Biochemist: The target is the riboflavin biosynthesis protein RibD from Streptomyces.

Target sequence: MGYIASGISMSLDGFVTGPGPTRERPLGARGGALRRWLDEPMATGDRVLLAGMRARTGAVVMGRNGYAPYEGGTAGPLGPTPCVVLTHTPPKPDEVGAPEVFTFVTGGIGEALERAGELAGGKDVVLHGASPVQQALRAGLVDELCVSLTPVILGSGTRLFDNLEGVHVQLERLQVVMSPGVTHLRFLVSR

Starting nanobody, numbered sequentially: QVQLQESGGGLVQAGSSLRLACAATGSDFLIRGMGWYRQAPGKQRGMVAIIKSSGRISYADSVKGRFTISRDNAKNTVYLQMNSLKPEDTATYYCHARVYYLWSPPPQPADYWGQGTQVTVSS

Backbone model:
């Protein structure tokens, strides 16, 4: 059952990076605030929510920018969990450090999600990054949304809910998890 | 507790059509996805068609183009229109629902199955 979900930290004003993201600073200036809730020790509610999401995840879909921190490495963002990278410029095979983890597709978000669904073994496919989420929302391919709302205003950067002109999505609230560093909001997409 | 009530099975000749229905009843749940699995004697239960709360649909390759799943949200009911039936479609068809219970924090997905309805396709 190939359910497609997202999970991403964002600022109160909707950014998933601060200004000027680079390969060396992928969250941009001041973007560390978006991930501070992940620092040890994690709040119990945050840890339980994240563990539950990881347990349900059978594959990840990301863009080229999402892949960049893992180039040449031995694992993906969820260790050995399969990752499908949507890119027009796939790396040469000898440049991939974990070829058993990463699969590269060039045919768009629909192809990426189909491939990830095959790899997920009946578990969820998770979208990683603003661009895959935006593309999947525009295509009507998102089943669940989770945003981890952090208590920061960044003012600029990469906006999660952008490029969605004409998109109207109804949401059912599944869960709210609150801790001092973050508020998690989980939604089921309904039509 | 969620309960699933199936209807619509039977014995038909190859090339015929059948329509299955499944209604979900109960309180305090959200349907994540609903649909149909089938099991022939000596075989494993396999997915036939699933419609998700988002409206996204998945079909088994063996039924694509012949079977159509649809949903009536007001009745929490899914329908499986089975056209151009083949003897290979003979099986017990089970309604399946995956739901979230909202009163059980954290909400946990749970699977529910109907009692099954027999579909037999003779040549």
């Amino acid at each position: 059952m190939g359910y497609i979900a997202s999970g991403i930290s964002m600022s109160l004003d909707g950014f998933v990076t601060g200004p000027g993201p680079t390969r060396e600073r992928p969250l941009g200036a001041r973007g560390g605030a978006l991930r501070r809730w992940l620092d040890e020790p994690m709040a119990t509610g945050d840890r339980v929510l994240l563990a539950g999401m990881r347990a349900r995840t059978g594959a990840v879909v990301m863009g080229r920018n999402g892949y960049a921190p893992y180039e040449g490495g031995t694992a993906g963002p969820l260790g050995p969990t399969p990752c499908v990278v949507l890119t027009h410029t796939p790396p040469k095979p000898d440049e991939v450090g974990a070829p058993e983890v990463f699969t590269f597709v060039t045919g768009g978000i629909g192809e990426a999600l189909e491939r990830a669904g095959e790899l997920a073994g009946g578990k969820d496919v998770v979208l990683h990054g603003a661009s895959p989420v935006q593309q999947a929302l525009r295509a009507g391919l998102v089943d669940e949304l989770c945003v981890s709302l952090t208590p920061v205003i960044l003012g600029s950067g990469t906006r999660l809910f952008d490029n969605l002109e004409g998109v109207h999505v109804q949401l059912e609230r599944l869960q709210v998890v609150m801790s001092p560093g973050v508020t998690h909001l989980r939604f089921l997409v309904s039509r | 507790q969620v309960q699933l009530q199936e209807s619509g099975g039977g014995l038909v000749q190859a090339g015929s059509s059948l329509r299955l229905a499944c209604a979900a009843t109960g309180s305090d749940f959200l349907i994540r996805g609903m649909g149909w699995y089938r099991q022939a004697p000596g075989k494993q239960r396999g997915m036939v068609a699933i419609i998700k709360s988002s409206g996204r649909i998945s079909y088994a390759d063996s039924v694509k183009g012949r079977f159509t799943i649809s949903r009536d949200n007001a009745k929490n009911t899914v329908y499986l229109q089975m056209n151009s039936l083949k003897p290979e479609d003979t099986a017990t068809y089970y309604c399946h629902a995956r739901v979230y219970y909202l009163w059980s924090p954290p909400p946990q997905p749970a699977d529910y199955w109907g009692q099954g309805t027999q579909v037999t396709v003779s040549s």

Structural biologist: All the structures and effects here are computed predictions, not measurements.

Biochemist: What happens with arginine in place of the binder's Lys52 and histidine in place of Arg98?

Structural biologist: The pair is predicted to stabilize the complex. Arg52, in CDR2, keeps lysine's contacts with the target's Gly2 backbone and Tyr3, and also reaches Asp143, an acid suited to its charge. In CDR3, His98 rests against Tyr3 and hydrogen-bonds to it, where arginine only grazed it. Either could help, and this becomes the parent sequence.

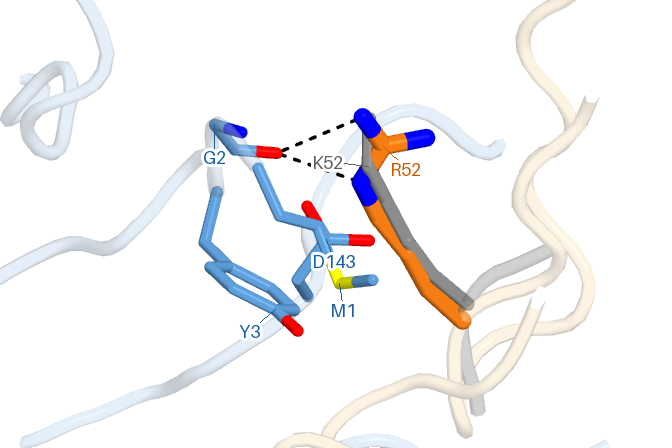
Arginine in place of Lys52 near the target's Gly2, Tyr3 and Asp143, with the old side chain gray, the new one orange and target residues blue. Each close-up shows one of several predicted models, with close polar atoms joined by dashes; some don't hold up in repeat predictions, and the text doesn't count them.

Biochemist: And leucine in place of Ser53, tyrosine in place of Gly55 and aspartate in place of Pro107?

Structural biologist: The predicted effect is negative. Ser53 hydrogen-bonds to the backbone of the target's tail, at Val189 and Arg191. Leucine trades those bonds for contact with Leu188 and Ser190, while Tyr55 leans on Arg191. In CDR3, Asp107 gives up proline's contacts with the target's Leu174 and Gln175. The added bulk may not repay these losses.

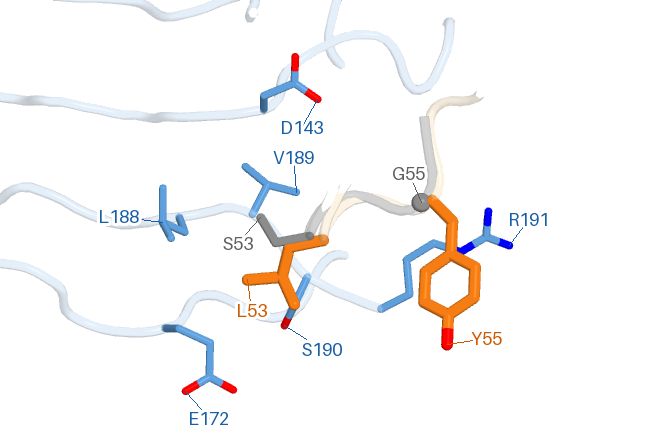
Leucine in place of Ser53 and tyrosine in place of Gly55, near the target's Leu188, Val189, Ser190 and Arg191.

Biochemist: What about leucine in place of Pro106 and glutamate in place of Ala110?

Structural biologist: This candidate is predicted to stabilize the complex and takes over as parent sequence. Pro106 only brushed the target's Gln175, whereas leucine finds a hydrophobic partner in Val48, on a helix. The backbones of binder residues 105 and 107 gain hydrogen bonds to Gln175 and Arg186, so CDR3 may sit better. Position 110 has no lasting contact before or after.

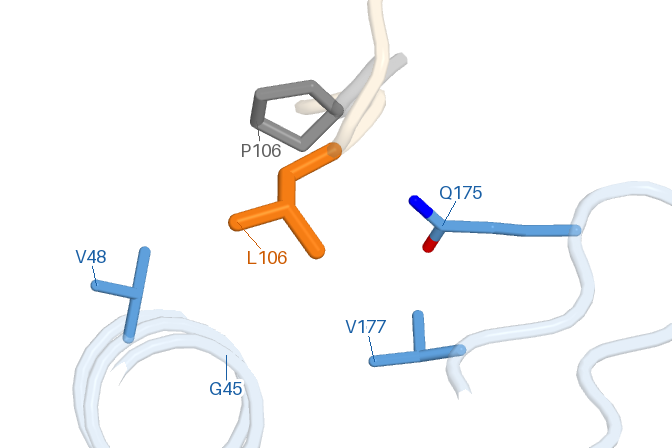
Leucine in place of Pro106, near the target's Val48 and Gln175.

Biochemist: How about arginine in place of Gly33, alanine in place of Leu102 and arginine in place of Pro105?

Structural biologist: Together they are predicted to destabilize the complex greatly. In CDR1, Arg33 bonds to the target's Tyr3, as glycine's backbone did, but neighbouring Arg32 loses its salt bridge to the target's Asp124, perhaps through crowding. Ala102 and Arg105 have no stable contacts, forfeiting a light touch on Leu174 and the bond to Gln175.

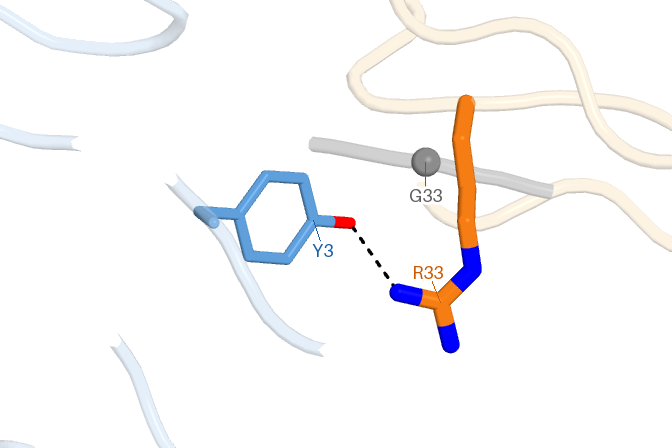
Arginine in place of Gly33, beside the target's Tyr3.

Biochemist: Asparagine in place of Ser54, with valine in place of Pro105?

Structural biologist: Here the predicted effect is negative. Asn54 keeps serine's bonds to the target's Asp143 and Val189 and adds one to the Val142 backbone, while Val105 retains the Gln175 bond. However, the binder's Arg52, Ser53 and Arg56 each lose a contact, suggesting that CDR2 has little room to adjust.

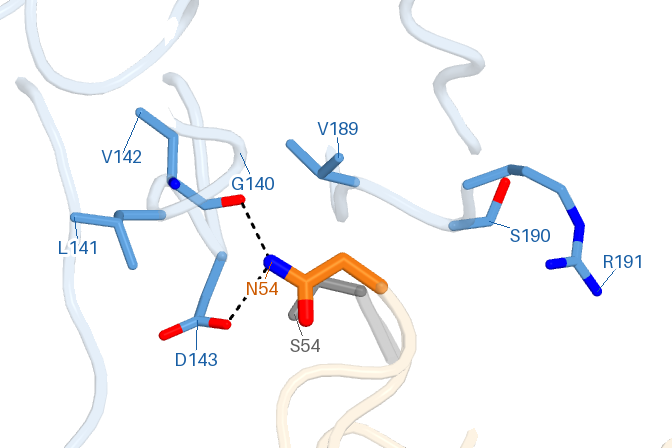
Asparagine in place of Ser54, near the target's Val142, Asp143 and Val189.

Biochemist: What comes of methionine in place of Leu30 and tyrosine in place of Arg56?

Structural biologist: They are predicted to destabilize the complex. Met30, in CDR1, preserves contact with the target's Leu188 and adds Glu172. The likelier cost is at binder Arg56, which forms a salt bridge with Asp143, bonds to the Gly2 backbone and lies against Ile4 and Leu141. Neutral tyrosine keeps only Leu141.

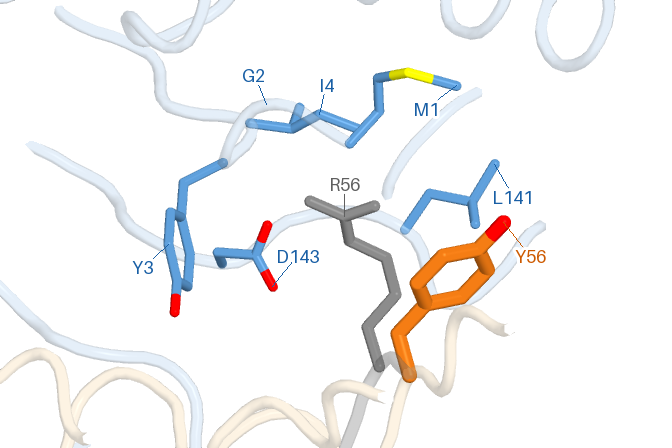
Tyrosine in place of the binder's Arg56, near the target's Gly2, Ile4, Leu141 and Asp143.

Biochemist: And leucine in place of Arg32, plus leucine in place of Ser58?

Structural biologist: The predicted effect is strongly negative. Leu32 still meets the target's Tyr3 but cannot form arginine's salt bridges with Asp124 and Glu144. Those apparently outweigh any repulsion from the target's own Arg56 nearby. Leu58 loses serine's faint contact with Met1.

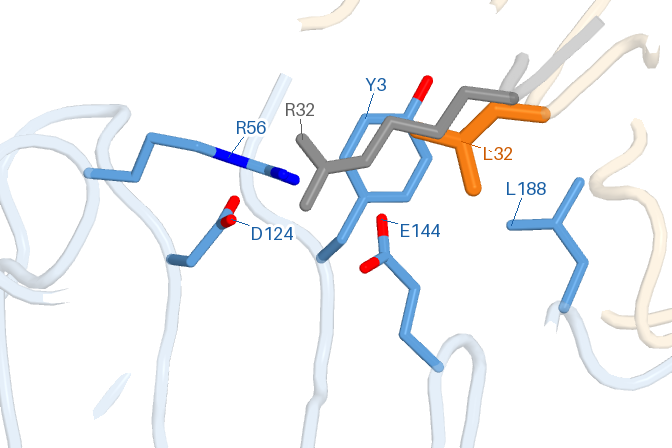
Leucine in place of Arg32, near the target's Tyr3, Arg56, Asp124 and Glu144.

Biochemist: What about glutamate in place of Leu30, phenylalanine in place of Tyr100 and glycine in place of Pro107?

Structural biologist: That combination is predicted to destabilize the complex severely. Glu30 brings a negative charge near the target's Glu172. Phe100, in CDR3, stays against Leu174 and Leu188 but lacks the hydroxyl that bonded to Glu144 and Arg186. Gly107 has no side chain to cover Leu174 and Gln175. All three could contribute.

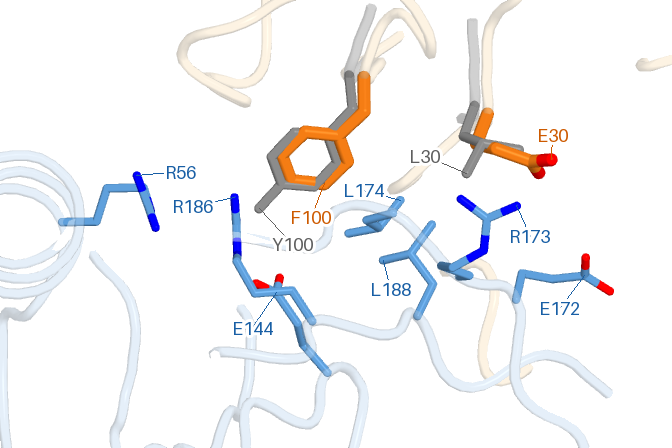
Phenylalanine in place of Tyr100 and glutamate in place of Leu30, near the target's Glu144, Glu172, Leu174, Arg186 and Leu188.

Biochemist: Phenylalanine in place of Leu30, with lysine in place of Arg52?

Structural biologist: The predicted effect is negative. Phe30 contacts the target's Leu174 instead of Leu188. Lysine keeps the bonds to the Met1 and Gly2 backbone but loses Asp143, consistent with arginine's longer reach being useful.

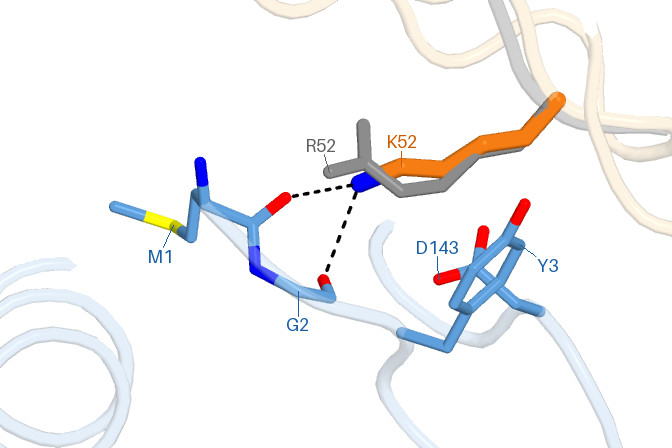
Lysine in place of Arg52, near the target's Met1, Gly2, Tyr3 and Asp143.

Biochemist: And tyrosine in place of Arg52, with glutamine in place of Pro107?

Structural biologist: These mutations are predicted to destabilize the complex. Tyr52 touches the target's Tyr3 and Asp143, but offers no positive charge and drops the Gly2 bond. Gln107 swaps nonpolar contact with Leu174 for a bond to its backbone, and the binder's Leu106 leaves Val48.

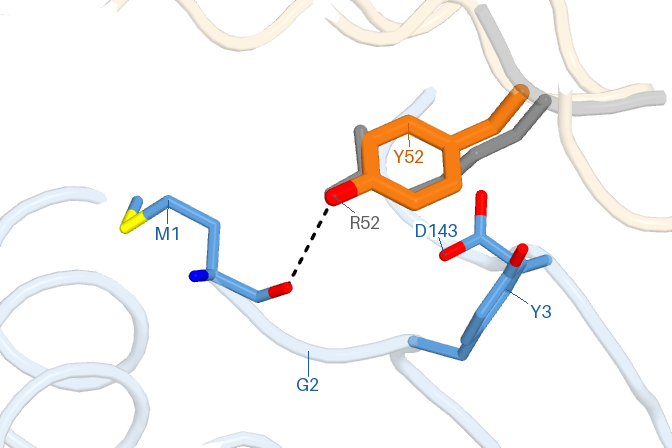
Tyrosine in place of Arg52, near the target's Met1, Gly2, Tyr3 and Asp143.

Biochemist: What happens with serine in place of Arg32, isoleucine in place of Ser53 and glutamate in place of Pro107?

Structural biologist: A large negative effect is predicted. The nanobody docks differently, with Ser32 and Ile53 near the target's Leu38 and Asp39, and the Glu107 backbone bonded to Arg47. Losing both Arg32's salt bridges and Ser53's bonds to the target's tail plausibly undermines the earlier arrangement.

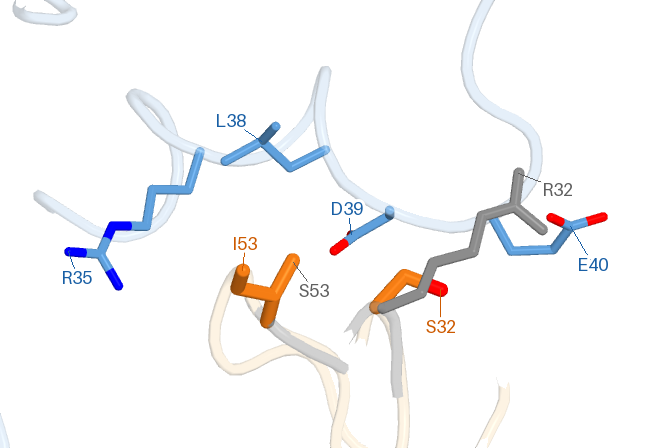
Isoleucine in place of Ser53 and serine in place of Arg32 near the target's Leu38, Asp39 and Glu40, with the old binder overlaid on the new pose.

Biochemist: Leucine in place of Arg56, and aspartate in place of Pro109?

Structural biologist: This is predicted to destabilize the complex greatly. No reliable binding arrangement emerges, so I can only reason from the old contacts. Leucine cannot reproduce binder Arg56's salt bridge to the target's Asp143, and the other mutation removes a CDR3 proline that rested on the target's Arg56.

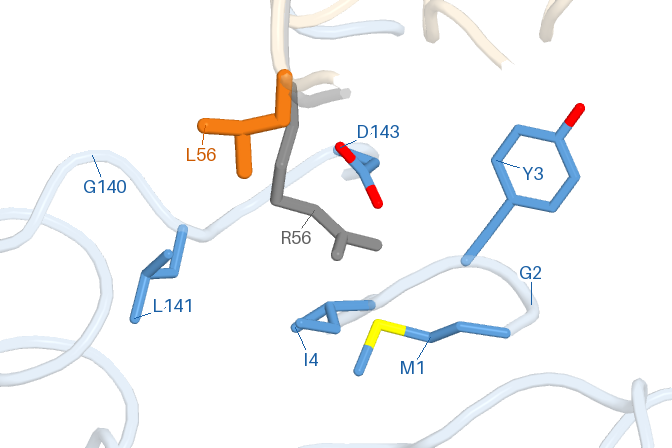
Leucine in place of the binder's Arg56, overlaid on the parent sequence's pose near the target's Gly2, Ile4, Leu141 and Asp143.

Biochemist: What about tyrosine in place of Arg52 together with phenylalanine in place of Tyr100?

Structural biologist: The predicted effect is sharply negative. Tyr52 again loses the target's Gly2, and Phe100 again loses Glu144 and Arg186. Tyr52 was less costly alongside Gln107, and both Phe100 candidates fall far, which suggests the hydroxyl matters, though it is never removed alone.

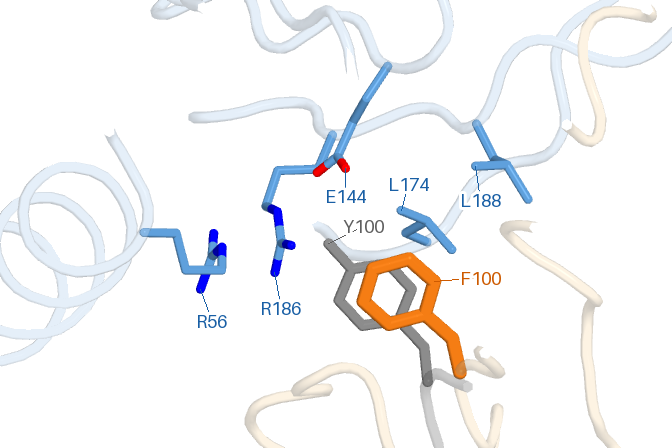
Phenylalanine in place of Tyr100, near the target's Glu144, Leu174, Arg186 and Leu188.

Biochemist: And methionine in place of Ile50, with tyrosine in place of Arg56?

Structural biologist: Destabilization is predicted. Met50, in CDR2, loses isoleucine's marginal contact with the target's Met1. Tyr56 lies against Met1 and Leu141, which seems a poor exchange for the Asp143 salt bridge and the Gly2 bond.

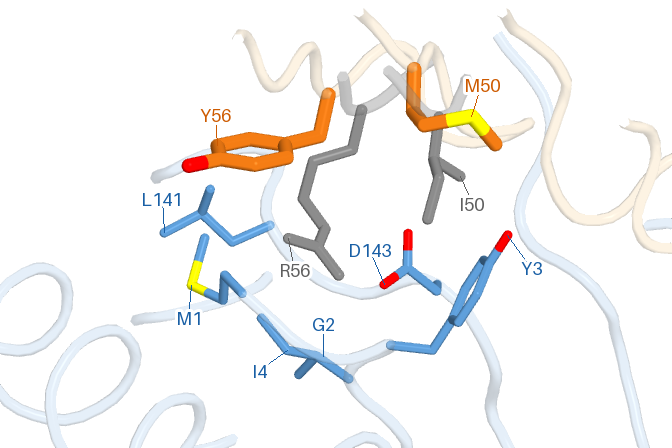
Tyrosine in place of Arg56 and methionine in place of Ile50, near the target's Met1, Leu141 and Asp143.

Biochemist: How about arginine in place of Leu30, glycine in place of Trp103 and valine in place of Pro107?

Structural biologist: They are predicted to stabilize the complex, and are kept. Arg30 trades the target's Leu188 for Leu174 and a salt bridge with Glu172, complementing the charge that Glu30 would repel. Val107 preserves proline's contacts, and position 103 has no lasting contact either way. The binder's Leu102 settles against Leu174, while Leu106 leaves Val48. The salt bridge is a plausible cause, but it isn't isolated.

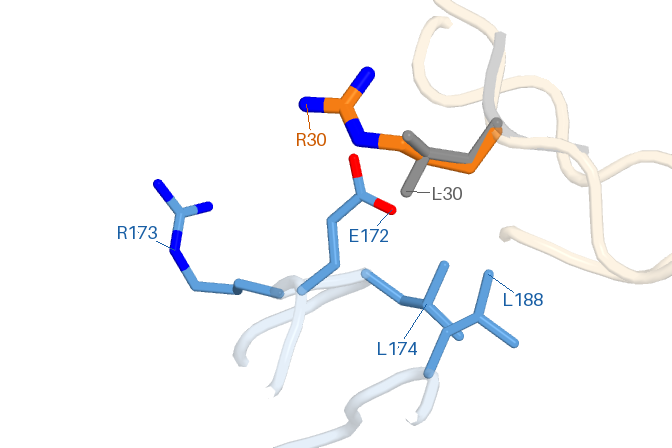
Arginine in place of Leu30, near the target's Glu172, Leu174 and Leu188.

Biochemist: Which design comes out best overall?

Structural biologist: That candidate, which is predicted to form a far more stable complex than the starting nanobody. It carries Arg30, Arg52, His98, Gly103, Leu106, Val107 and Glu110.

Final sequence: QVQLQESGGGLVQAGSSLRLACAATGSDFRIRGMGWYRQAPGKQRGMVAIIRSSGRISYADSVKGRFTISRDNAKNTVYLQMNSLKPEDTATYYCHAHVYYLGSPLVQPEDYWGQGTQVTVSS

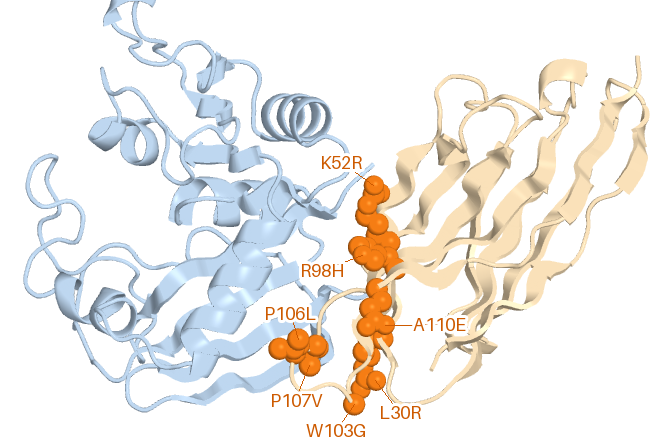
The whole final complex, with the target pale blue, the binder pale orange and side chains that differ from the start as orange spheres.

Biochemist: So what does this target want from a binder?

Structural biologist: The predictions favor arginines facing its acids: binder position 30 at Glu172, 32 at Asp124 and Glu144, and 52 and 56 at Asp143. They favor small residues at 33, 53 and 54, where the binder hydrogen-bonds to the target's Tyr3, Asp143 and tail, with His98 also against Tyr3. Position 100 suits tyrosine, whose ring covers the target's Leu174 and Leu188 while its hydroxyl bonds to Glu144 and Arg186. Position 107 suits a compact nonpolar residue such as proline or valine.

They disfavor neutral replacements for those arginines, an acid near Glu172, extra bulk at binder positions 53 to 55, and polar residues or glycine at 107. Because the mutations come in groups, each preference remains an inference.